The target is a HigA family protein from Bacteroidota, the antidote of a toxin-antitoxin addiction module. The site joins a loop near its N-terminus to neighbouring helices and a second, short loop. The binder is an antibody Fv.

Target sequence: MADYKVVNSRGKEIYTDVNLHPGEILQMELAARNIKKAECAELLGIKPGHFSELLHGKRHVSAATAIRLQKLLGISAEYWMRIQVYHDLFIERNKKSEAA

Starting Fv: VH: EVKLEESGGGLVQPGGSMKLSCVASGITFSRNLMSWVRQSPEKGLEWVAEIDGKANNYATHYAASVKGRFTISRDDSKSSVYLQMNNLRPEDTGIYYCTTEINTILIPMYWGQGTSLTVSS VL: DIVLTQSPASLAVSLGQRATISCRASESVKNIFGNNLNWFQQRPGQPPKLLIYAASNLESGVPARFSGSGSGTDFSLNIHPMEEDDTAMYFCQQLSKYSQTFGGGTKLEIK

Structure prediction before any mutation:
Amino acid sequence: MADYKVVNSRGKEIYTDVNLHPGEILQMELAARNIKKAECAELLGIKPGHFSELLHGKRHVSAATAIRLQKLLGISAEYWMRIQVYHDLFIERNKKSEAA
Amino acid sequence: EVKLEESGGGLVQPGGSMKLSCVASGITFSRNLMSWVRQSPEKGLEWVAEIDGKANNYATHYAASVKGRFTISRDDSKSSVYLQMNNLRPEDTGIYYCTTEINTILIPMYWGQGTSLTVSS
Amino acid sequence: DIVLTQSPASLAVSLGQRATISCRASESVKNIFGNNLNWFQQRPGQPPKLLIYAASNLESGVPARFSGSGSGTDFSLNIHPMEEDDTAMYFCQQLSKYSQTFGGGTKLEIK
């Protein structure tokens, strides 16, 4: 299966990990910018528990959230949505045949 | 806090060689791209060379003006980047800055204090 | 290489007033990630210091009187209100996949 890798704005790979959920990438970005999780949740209008689920890959980045992330962090909404799509496909491909 | 400390500059004759070093702290060194940028009154700020981190297999790239004469390298165990400069020319004269890109989606860049190189007869 | 043209080359601004510095790129620096353009301040005898990254993101510890705007090929750095400490050279920079280029700089001083 082809691995998806996250790239920066120069098109260079950021992480050695592959198939990351956009929430995991967001967590790393917040840490690099020294932005607190609670502050980000408030600015995005997301309940703290739901935001925790997002950061740990248990909740999708919605289009509405992606647009707010663009306004907050300057990273395009399309970037977040693409990462979500690749992650979802990776998860779904690894589910099949496990019904045993 | 990101800190970069350059060393190795000085006076050298045309055709000579010099090696610059830069020690970094306050970053996860192996993840970050390192580069050298030089500054002169005539040419302003000019990118010289870069070396990627581990995720990009330590790939190197050079400005056309130095390609074949300069070699960038790094030692992640020492958090250090180097610039070997051969066949130096007067137009290589300037202040050489070590720089790093924080390897995140949007790329903040930080600079060292610089080390002076003078290529003169 | 993408050529960055800064204007003006030199600017004198009264204390408390607005200083505006332009950077124009020979081709778009915008991609799906945004605008890959940084602004630096260089005070006399010092190295460049990051002010703004990705066109409009203020670096931590930089005063809010600095702001960046623009997209694609046309970018501006604004300083309002102008303070004595702001006397310096200002540079824009773009980052492409395999190269970096800088503007020629703008000298800003108190009128």

Numbering runs sequentially along each chain. Binder residues are marked heavy or light, and all others belong to the target. Every structure and binding effect here comes from computation rather than measurement. The baseline is the best design so far, and mutations carry forward only where stated.

## Mutant 1

In heavy A55Y + heavy N56G + light S99K, heavy Ala55 starts against Glu13, heavy Asn56 touches Lys12 and hydrogen-bonds to the Glu13 backbone, and light Ser99 grazes Arg10. Carrying these mutations, the Fv is predicted to be a weaker binder than the baseline. No reliable pose emerges, but glycine necessarily gives up the asparagine's side-chain contacts.

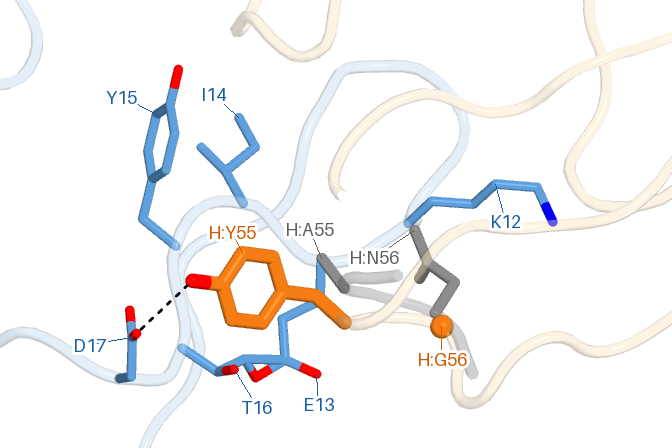
Heavy A55Y + heavy N56G near Lys12, Glu13 and Tyr15, with old side chains gray, new ones orange and target residues blue. Here and below, any dashes link polar atoms that lie close in one sampled model; the discussion ignores those that don't recur across predictions.

## Mutant 2

Heavy L33D + heavy I105L replaces a leucine resting on Lys12 and an isoleucine nestled among Ile25, Glu29, Ile75 and Tyr79. Judged against the baseline, the pair confers diminished predicted binding. The docking is uncertain. Aspartate sacrifices nonpolar surface, and leucine's different branching may fit the hollow less well.

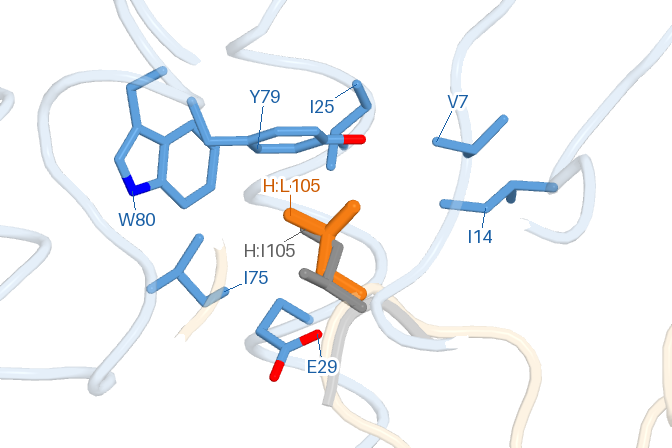
Heavy I105L among Ile25, Glu29, Ile75 and Tyr79.

## Mutant 3

Heavy R31N + heavy T104K alters the residues lying against Tyr15 and Ala32, respectively. The computed verdict is an impaired binder. The model cannot place it securely, though lysine may be unwelcome so near Arg33.

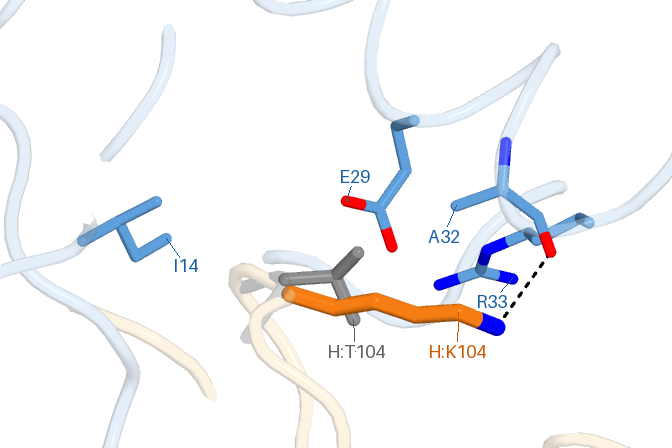
Heavy T104K beside Glu29, Ala32 and Arg33.

## Mutant 4

Heavy R31F + light I32S changes the arginine on Tyr15 and an isoleucine that leans on Arg82 while its backbone bonds to Ser76. The mutations probably leave the Fv binding less tightly in the model. Its position is unresolved, but serine plausibly covers too little of Arg82.

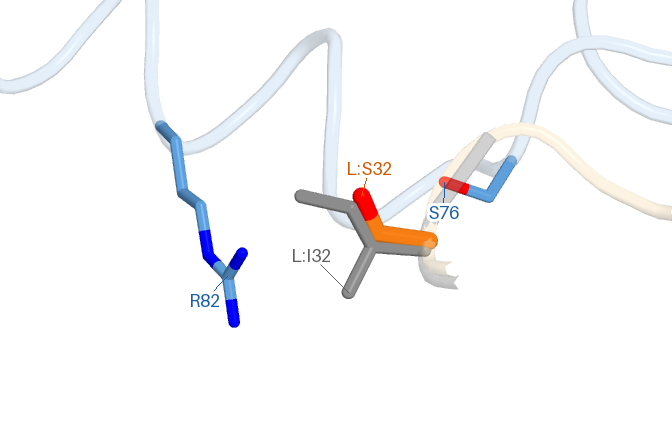
Light I32S near Ser76 and Arg82, laid onto the earlier design's pose.

## Mutant 5

In heavy D52A + heavy A55E + light F33M, the original residues supply a salt bridge to Lys12, a contact with Glu13, and packing across Val7, Asn8, Ser9 and Tyr79, in that order. With these mutations, the Fv is predicted to be a stronger binder, and it becomes the baseline.

Heavy Ala52 loses the salt bridge, and heavy Asn56 its packing on Lys12 and Glu13, but heavy Glu55 reaches Tyr15 and Thr16. Light Met33 keeps most of the ring's contacts and adds a main-chain hydrogen bond with Ser76, perhaps because a flexible side chain lets the loop settle closer. The credit cannot be divided.

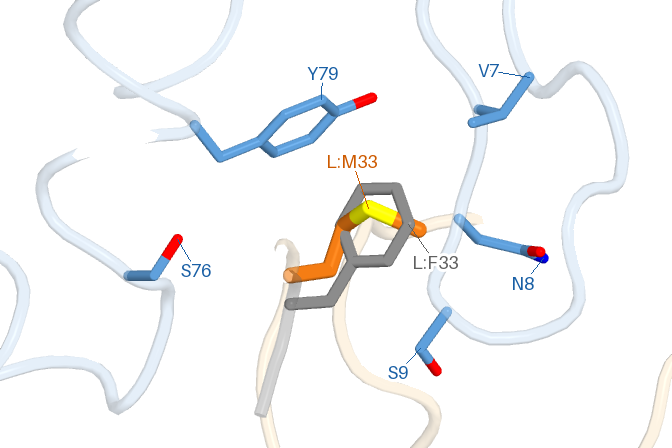
Light F33M beside Val7, Asn8, Ser9, Ser76 and Tyr79.

## Mutant 6

Heavy R31K + heavy E55M + heavy L106N replaces an arginine on Tyr15 that now also bonds to the Ile14 backbone, the glutamate on Tyr15 and Thr16, and a leucine covering Gly74 and Ile75. Against the baseline, the set confers greatly diminished predicted binding. No dependable complex forms, and a polar amide seems a poor cover for that nonpolar patch.

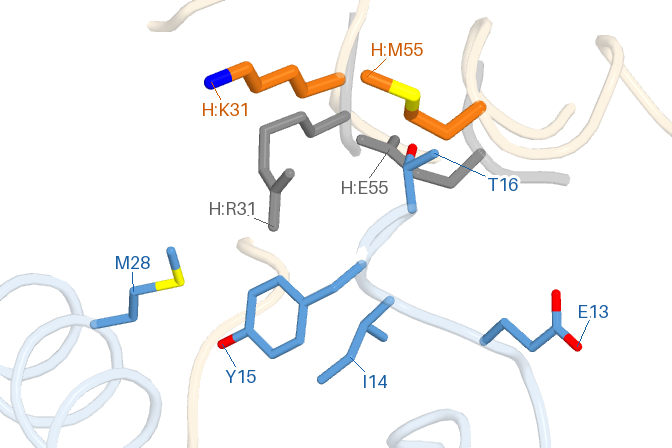
Heavy E55M + heavy R31K near Ile14, Tyr15 and Thr16, laid onto the earlier design's pose.

## Mutant 7

In light Y53K + light N57S, the framework tyrosine touches and hydrogen-bonds to Arg33, while the asparagine only skims Arg33 and Leu72 to Gly74. The modelled verdict is a severely impaired binder. The pose is in doubt, but lysine would set like charges together at Arg33.

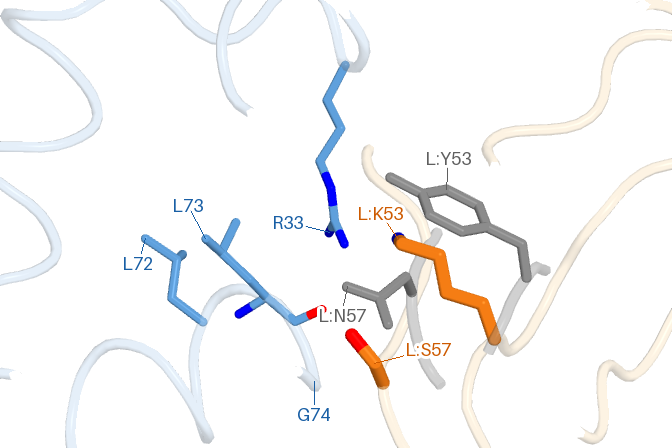
Light Y53K + light N57S facing Arg33, Leu73 and Gly74.

## Mutant 8

Heavy L106I + light N31Y changes the leucine over Gly74 and Ile75 and an asparagine bonded to the Ser9 backbone. The pair is expected to leave the Fv binding far less tightly. Without a trustworthy structure, crowding by tyrosine and a misfit of β-branched isoleucine both remain possible.

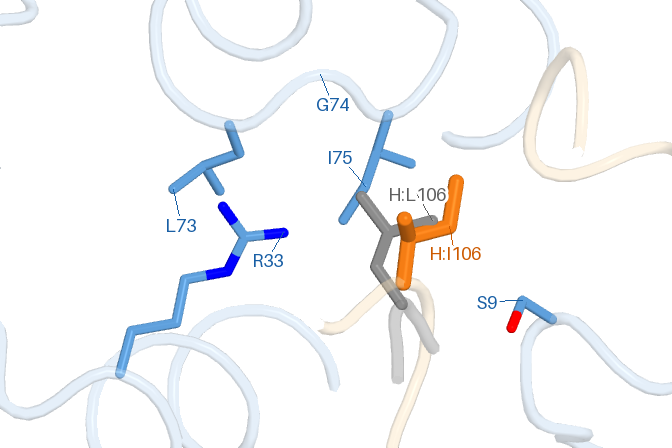
Heavy L106I near Leu73, Gly74 and Ile75.

## Mutant 9

Heavy T104W + light N31H replaces a threonine now resting on Glu29 and the same asparagine at Ser9. Carrying both, the Fv is predicted to be a much weaker binder. It finds no settled placement, possibly because rings are too bulky for one or both positions.

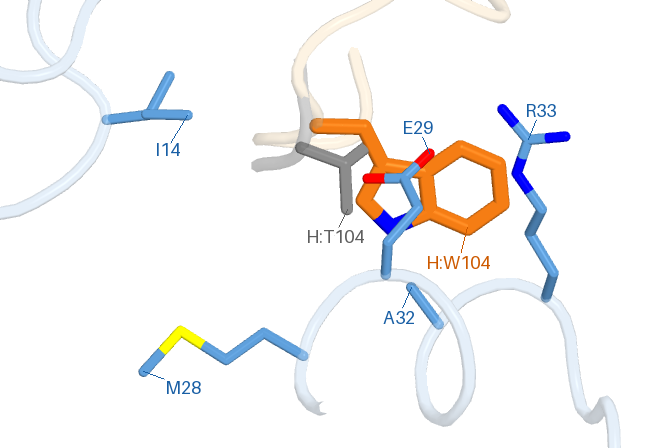
Heavy T104W beside Met28, Glu29, Ala32 and Arg33.

## Mutant 10

In heavy I107K + light I32E + light M33F, heavy Ile107 lies on Asn8 and Arg10, light Ile32 on Glu78, Tyr79 and Arg82, and light Met33 between Ser9 and Tyr79. Relative to the baseline, these confer sharply diminished computed binding. The arrangement is unclear, though lysine near Arg10 and glutamate near Glu78 both risk repulsion.

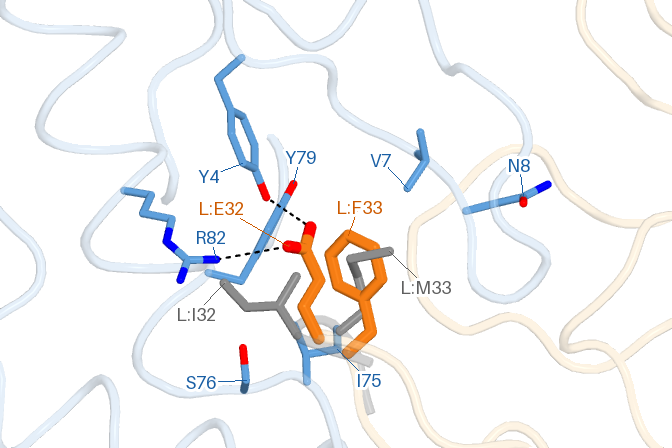
Light M33F + light I32E near Asn8, Ser76, Tyr79 and Arg82.

## Mutant 11

Light N57E + light S60L alters an asparagine at the rim near Arg33 and a serine with no lasting target contact. The predicted verdict is a heavily impaired binder. No convincing pose results, and such sparse original contacts do not explain the loss.

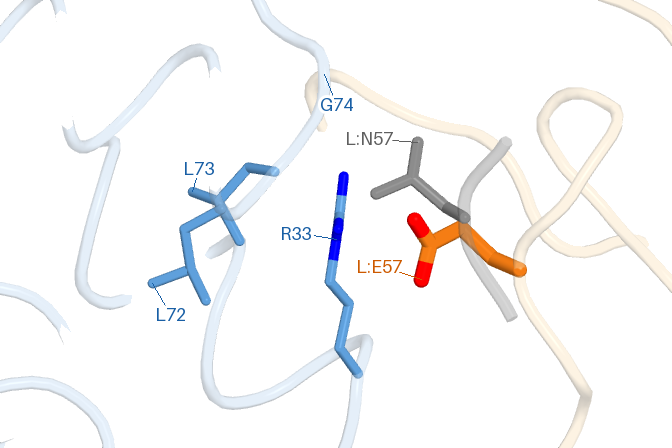
Light N57E near Arg33, Leu72, Leu73 and Gly74.

## Mutant 12

Heavy A52D + heavy E55P restores aspartate where alanine makes no steady contact and replaces the glutamate on Tyr15 and Thr16. The mutations are predicted to leave the Fv binding far more tightly, and both carry forward.

Heavy Asp52 regains its salt bridge to Lys12, heavy Pro55 sits on Ile14, and heavy Asn56 returns to Lys12 and Glu13. Charge pairing and a stiffer loop may both contribute. The result suggests that mutant 5 gained despite losing the aspartate.

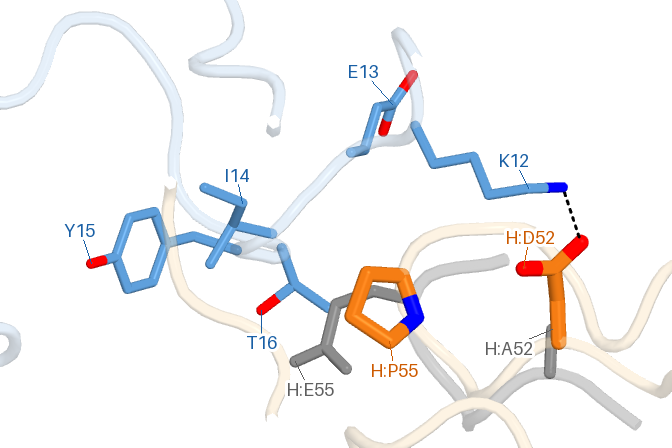
Heavy E55P + heavy A52D beside Lys12, Glu13 and Ile14.

## Mutant 13

Heavy I107M + light N31T changes the isoleucine on Asn8 and Arg10 and the asparagine bonded to the Ser9 backbone. Carrying the pair, the Fv is a stronger binder by prediction and becomes the baseline.

Heavy Met107 keeps the same partners, light Thr31 merely brushes Ser9, and the hydrogen bond from heavy Asn103 to Asn8 disappears. These contacts do not account for the gain, although methionine may mould better to the arginine.

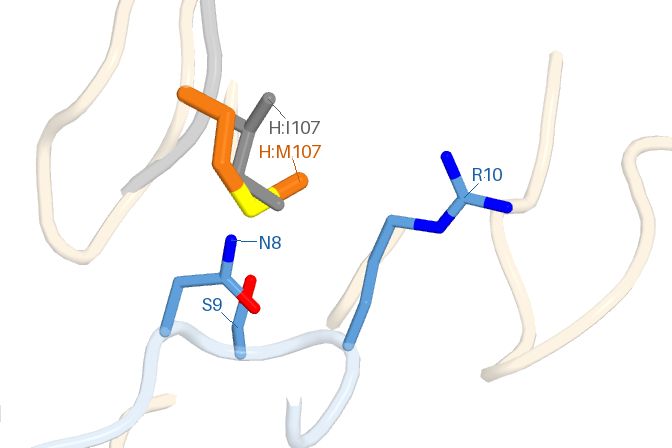
Heavy I107M against Asn8, Ser9 and Arg10.

## Mutant 14

In light M33F + light S96N, the methionine spans Val7 to Ser9 and Tyr79 and shares a main-chain bond with Ser76, while the serine's backbone bonds to Arg10. Judged against the baseline, the pair confers much diminished modelled binding. Light Asn96 retains its bond, whereas light Phe33 keeps the packing but loses Ser76, a plausible part of the cost.

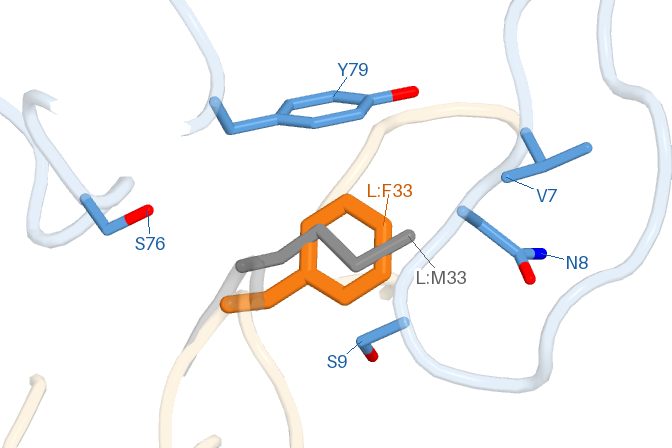
Light M33F among Val7, Ser9, Ser76 and Tyr79.

## Mutant 15

Light M33F + light K97P + light Y98N changes that methionine, a lysine whose backbone bonds to Lys12, and a tyrosine glancing off Arg10. The computed verdict is an impaired binder.

Light Pro97 preserves the backbone bond, and light Asn98 remains peripheral. Light Phe33 again lacks the Ser76 bond, and light Ile32 slips off Tyr79 and Arg82. The repetition points to phenylalanine, though it is never tested alone.

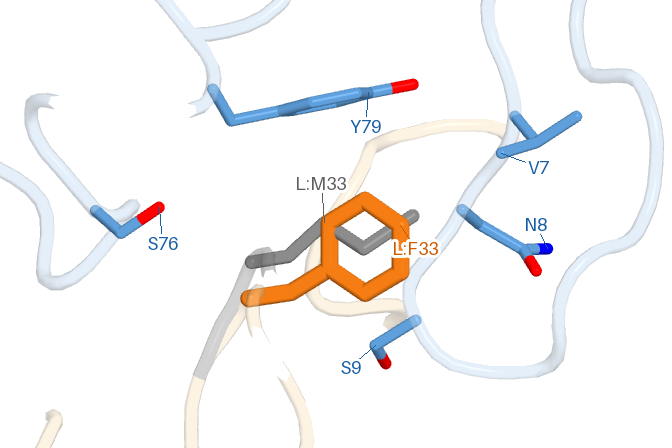
Light M33F near Asn8, Ser76 and Tyr79.

## Mutant 16

In heavy L33I + heavy N56W + light N36Q, heavy Leu33 touches Lys12, heavy Asn56 holds Lys12 and Glu13, and light Asn36 hydrogen-bonds to the side chain and backbone of Ser9. The set is expected to leave the Fv binding far less tightly.

Heavy Ile33 adds a contact with Arg10, but heavy Trp56 no longer packs on Glu13, and heavy Glu50 loses its salt bridge to Lys12. Light Gln36 makes neither Ser9 bond, probably because it is too long.

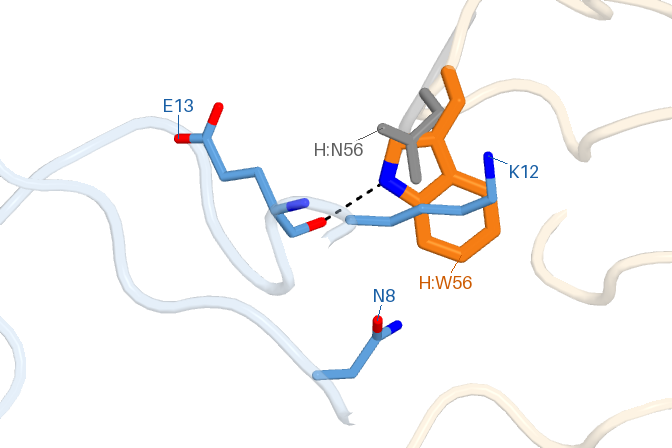
Heavy N56W beside Asn8, Lys12 and Glu13.

## Mutant 17

Heavy N103V + heavy T104N replaces an asparagine bonded to the Ile14 backbone and the threonine on Glu29. Carrying these mutations, the Fv is predicted to be a far weaker binder. Its pose is unreliable, but valine's side chain cannot hydrogen-bond, which may release that stretch of target.

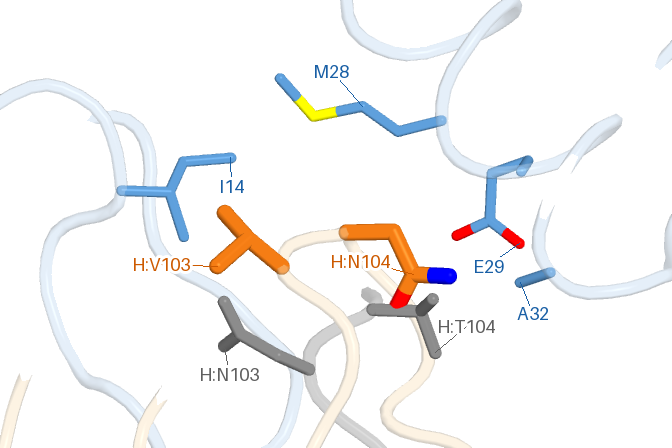
Heavy T104N + heavy N103V near Ile14, Glu29 and Ala32.

## Mutant 18

Heavy L106V + light I32K changes the leucine on Gly74 and Ile75 and the isoleucine on Glu78, Tyr79 and Arg82. Against the baseline, the pair confers greatly diminished predicted binding.

Heavy Val106 trades Gly74 for Arg33, and light Lys32 is left just grazing Ser76. Lost nonpolar packing is a likely cause, consistent with the earlier serine and glutamate at light position 32.

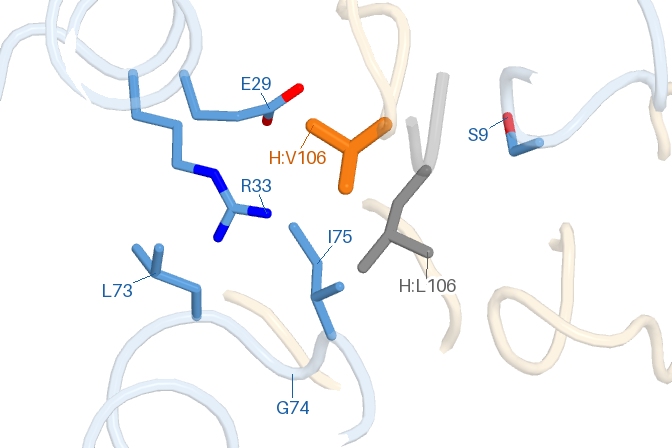
Heavy L106V near Arg33, Gly74 and Ile75.

## What the target wants

The best design is mutant 13, which carries heavy A55P + heavy I107M + light N31T + light F33M. It has a confidently modelled interface and is predicted to bind far better than the starting Fv.

Final Fv: VH: EVKLEESGGGLVQPGGSMKLSCVASGITFSRNLMSWVRQSPEKGLEWVAEIDGKPNNYATHYAASVKGRFTISRDDSKSSVYLQMNNLRPEDTGIYYCTTEINTILMPMYWGQGTSLTVSS VL: DIVLTQSPASLAVSLGQRATISCRASESVKTIMGNNLNWFQQRPGQPPKLLIYAASNLESGVPARFSGSGSGTDFSLNIHPMEEDDTAMYFCQQLSKYSQTFGGGTKLEIK

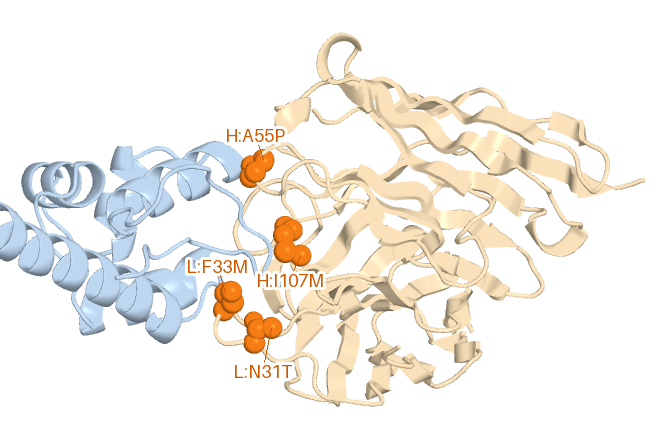
The final complex, with the target pale blue, the binder pale orange and side chains that differ from the start as orange spheres.

The predictions favor acids around the target's basic loop: heavy Glu50, Asp52 and Glu101 pair with Arg10 and Lys12. They also favor short amides at light position 36 and heavy positions 56 and 103, bonding to Ser9 and the backbones of Glu13 and Ile14. Heavy Arg31 and a compact heavy Pro55 complete that edge.

Nonpolar side chains suit the surface around Ile75 and Tyr79, with heavy Ile105 and Leu106 on one side and light Ile32 and Met33 on the other. Heavy Met107 covers Arg10, and a small threonine serves at heavy position 104 and light position 31.

The predictions disfavor rings at those two threonine positions, phenylalanine at light position 33, lysine facing Arg10 or Arg33, and polar replacements for the nonpolar anchors. Because every mutant combines mutations, each preference remains an inference.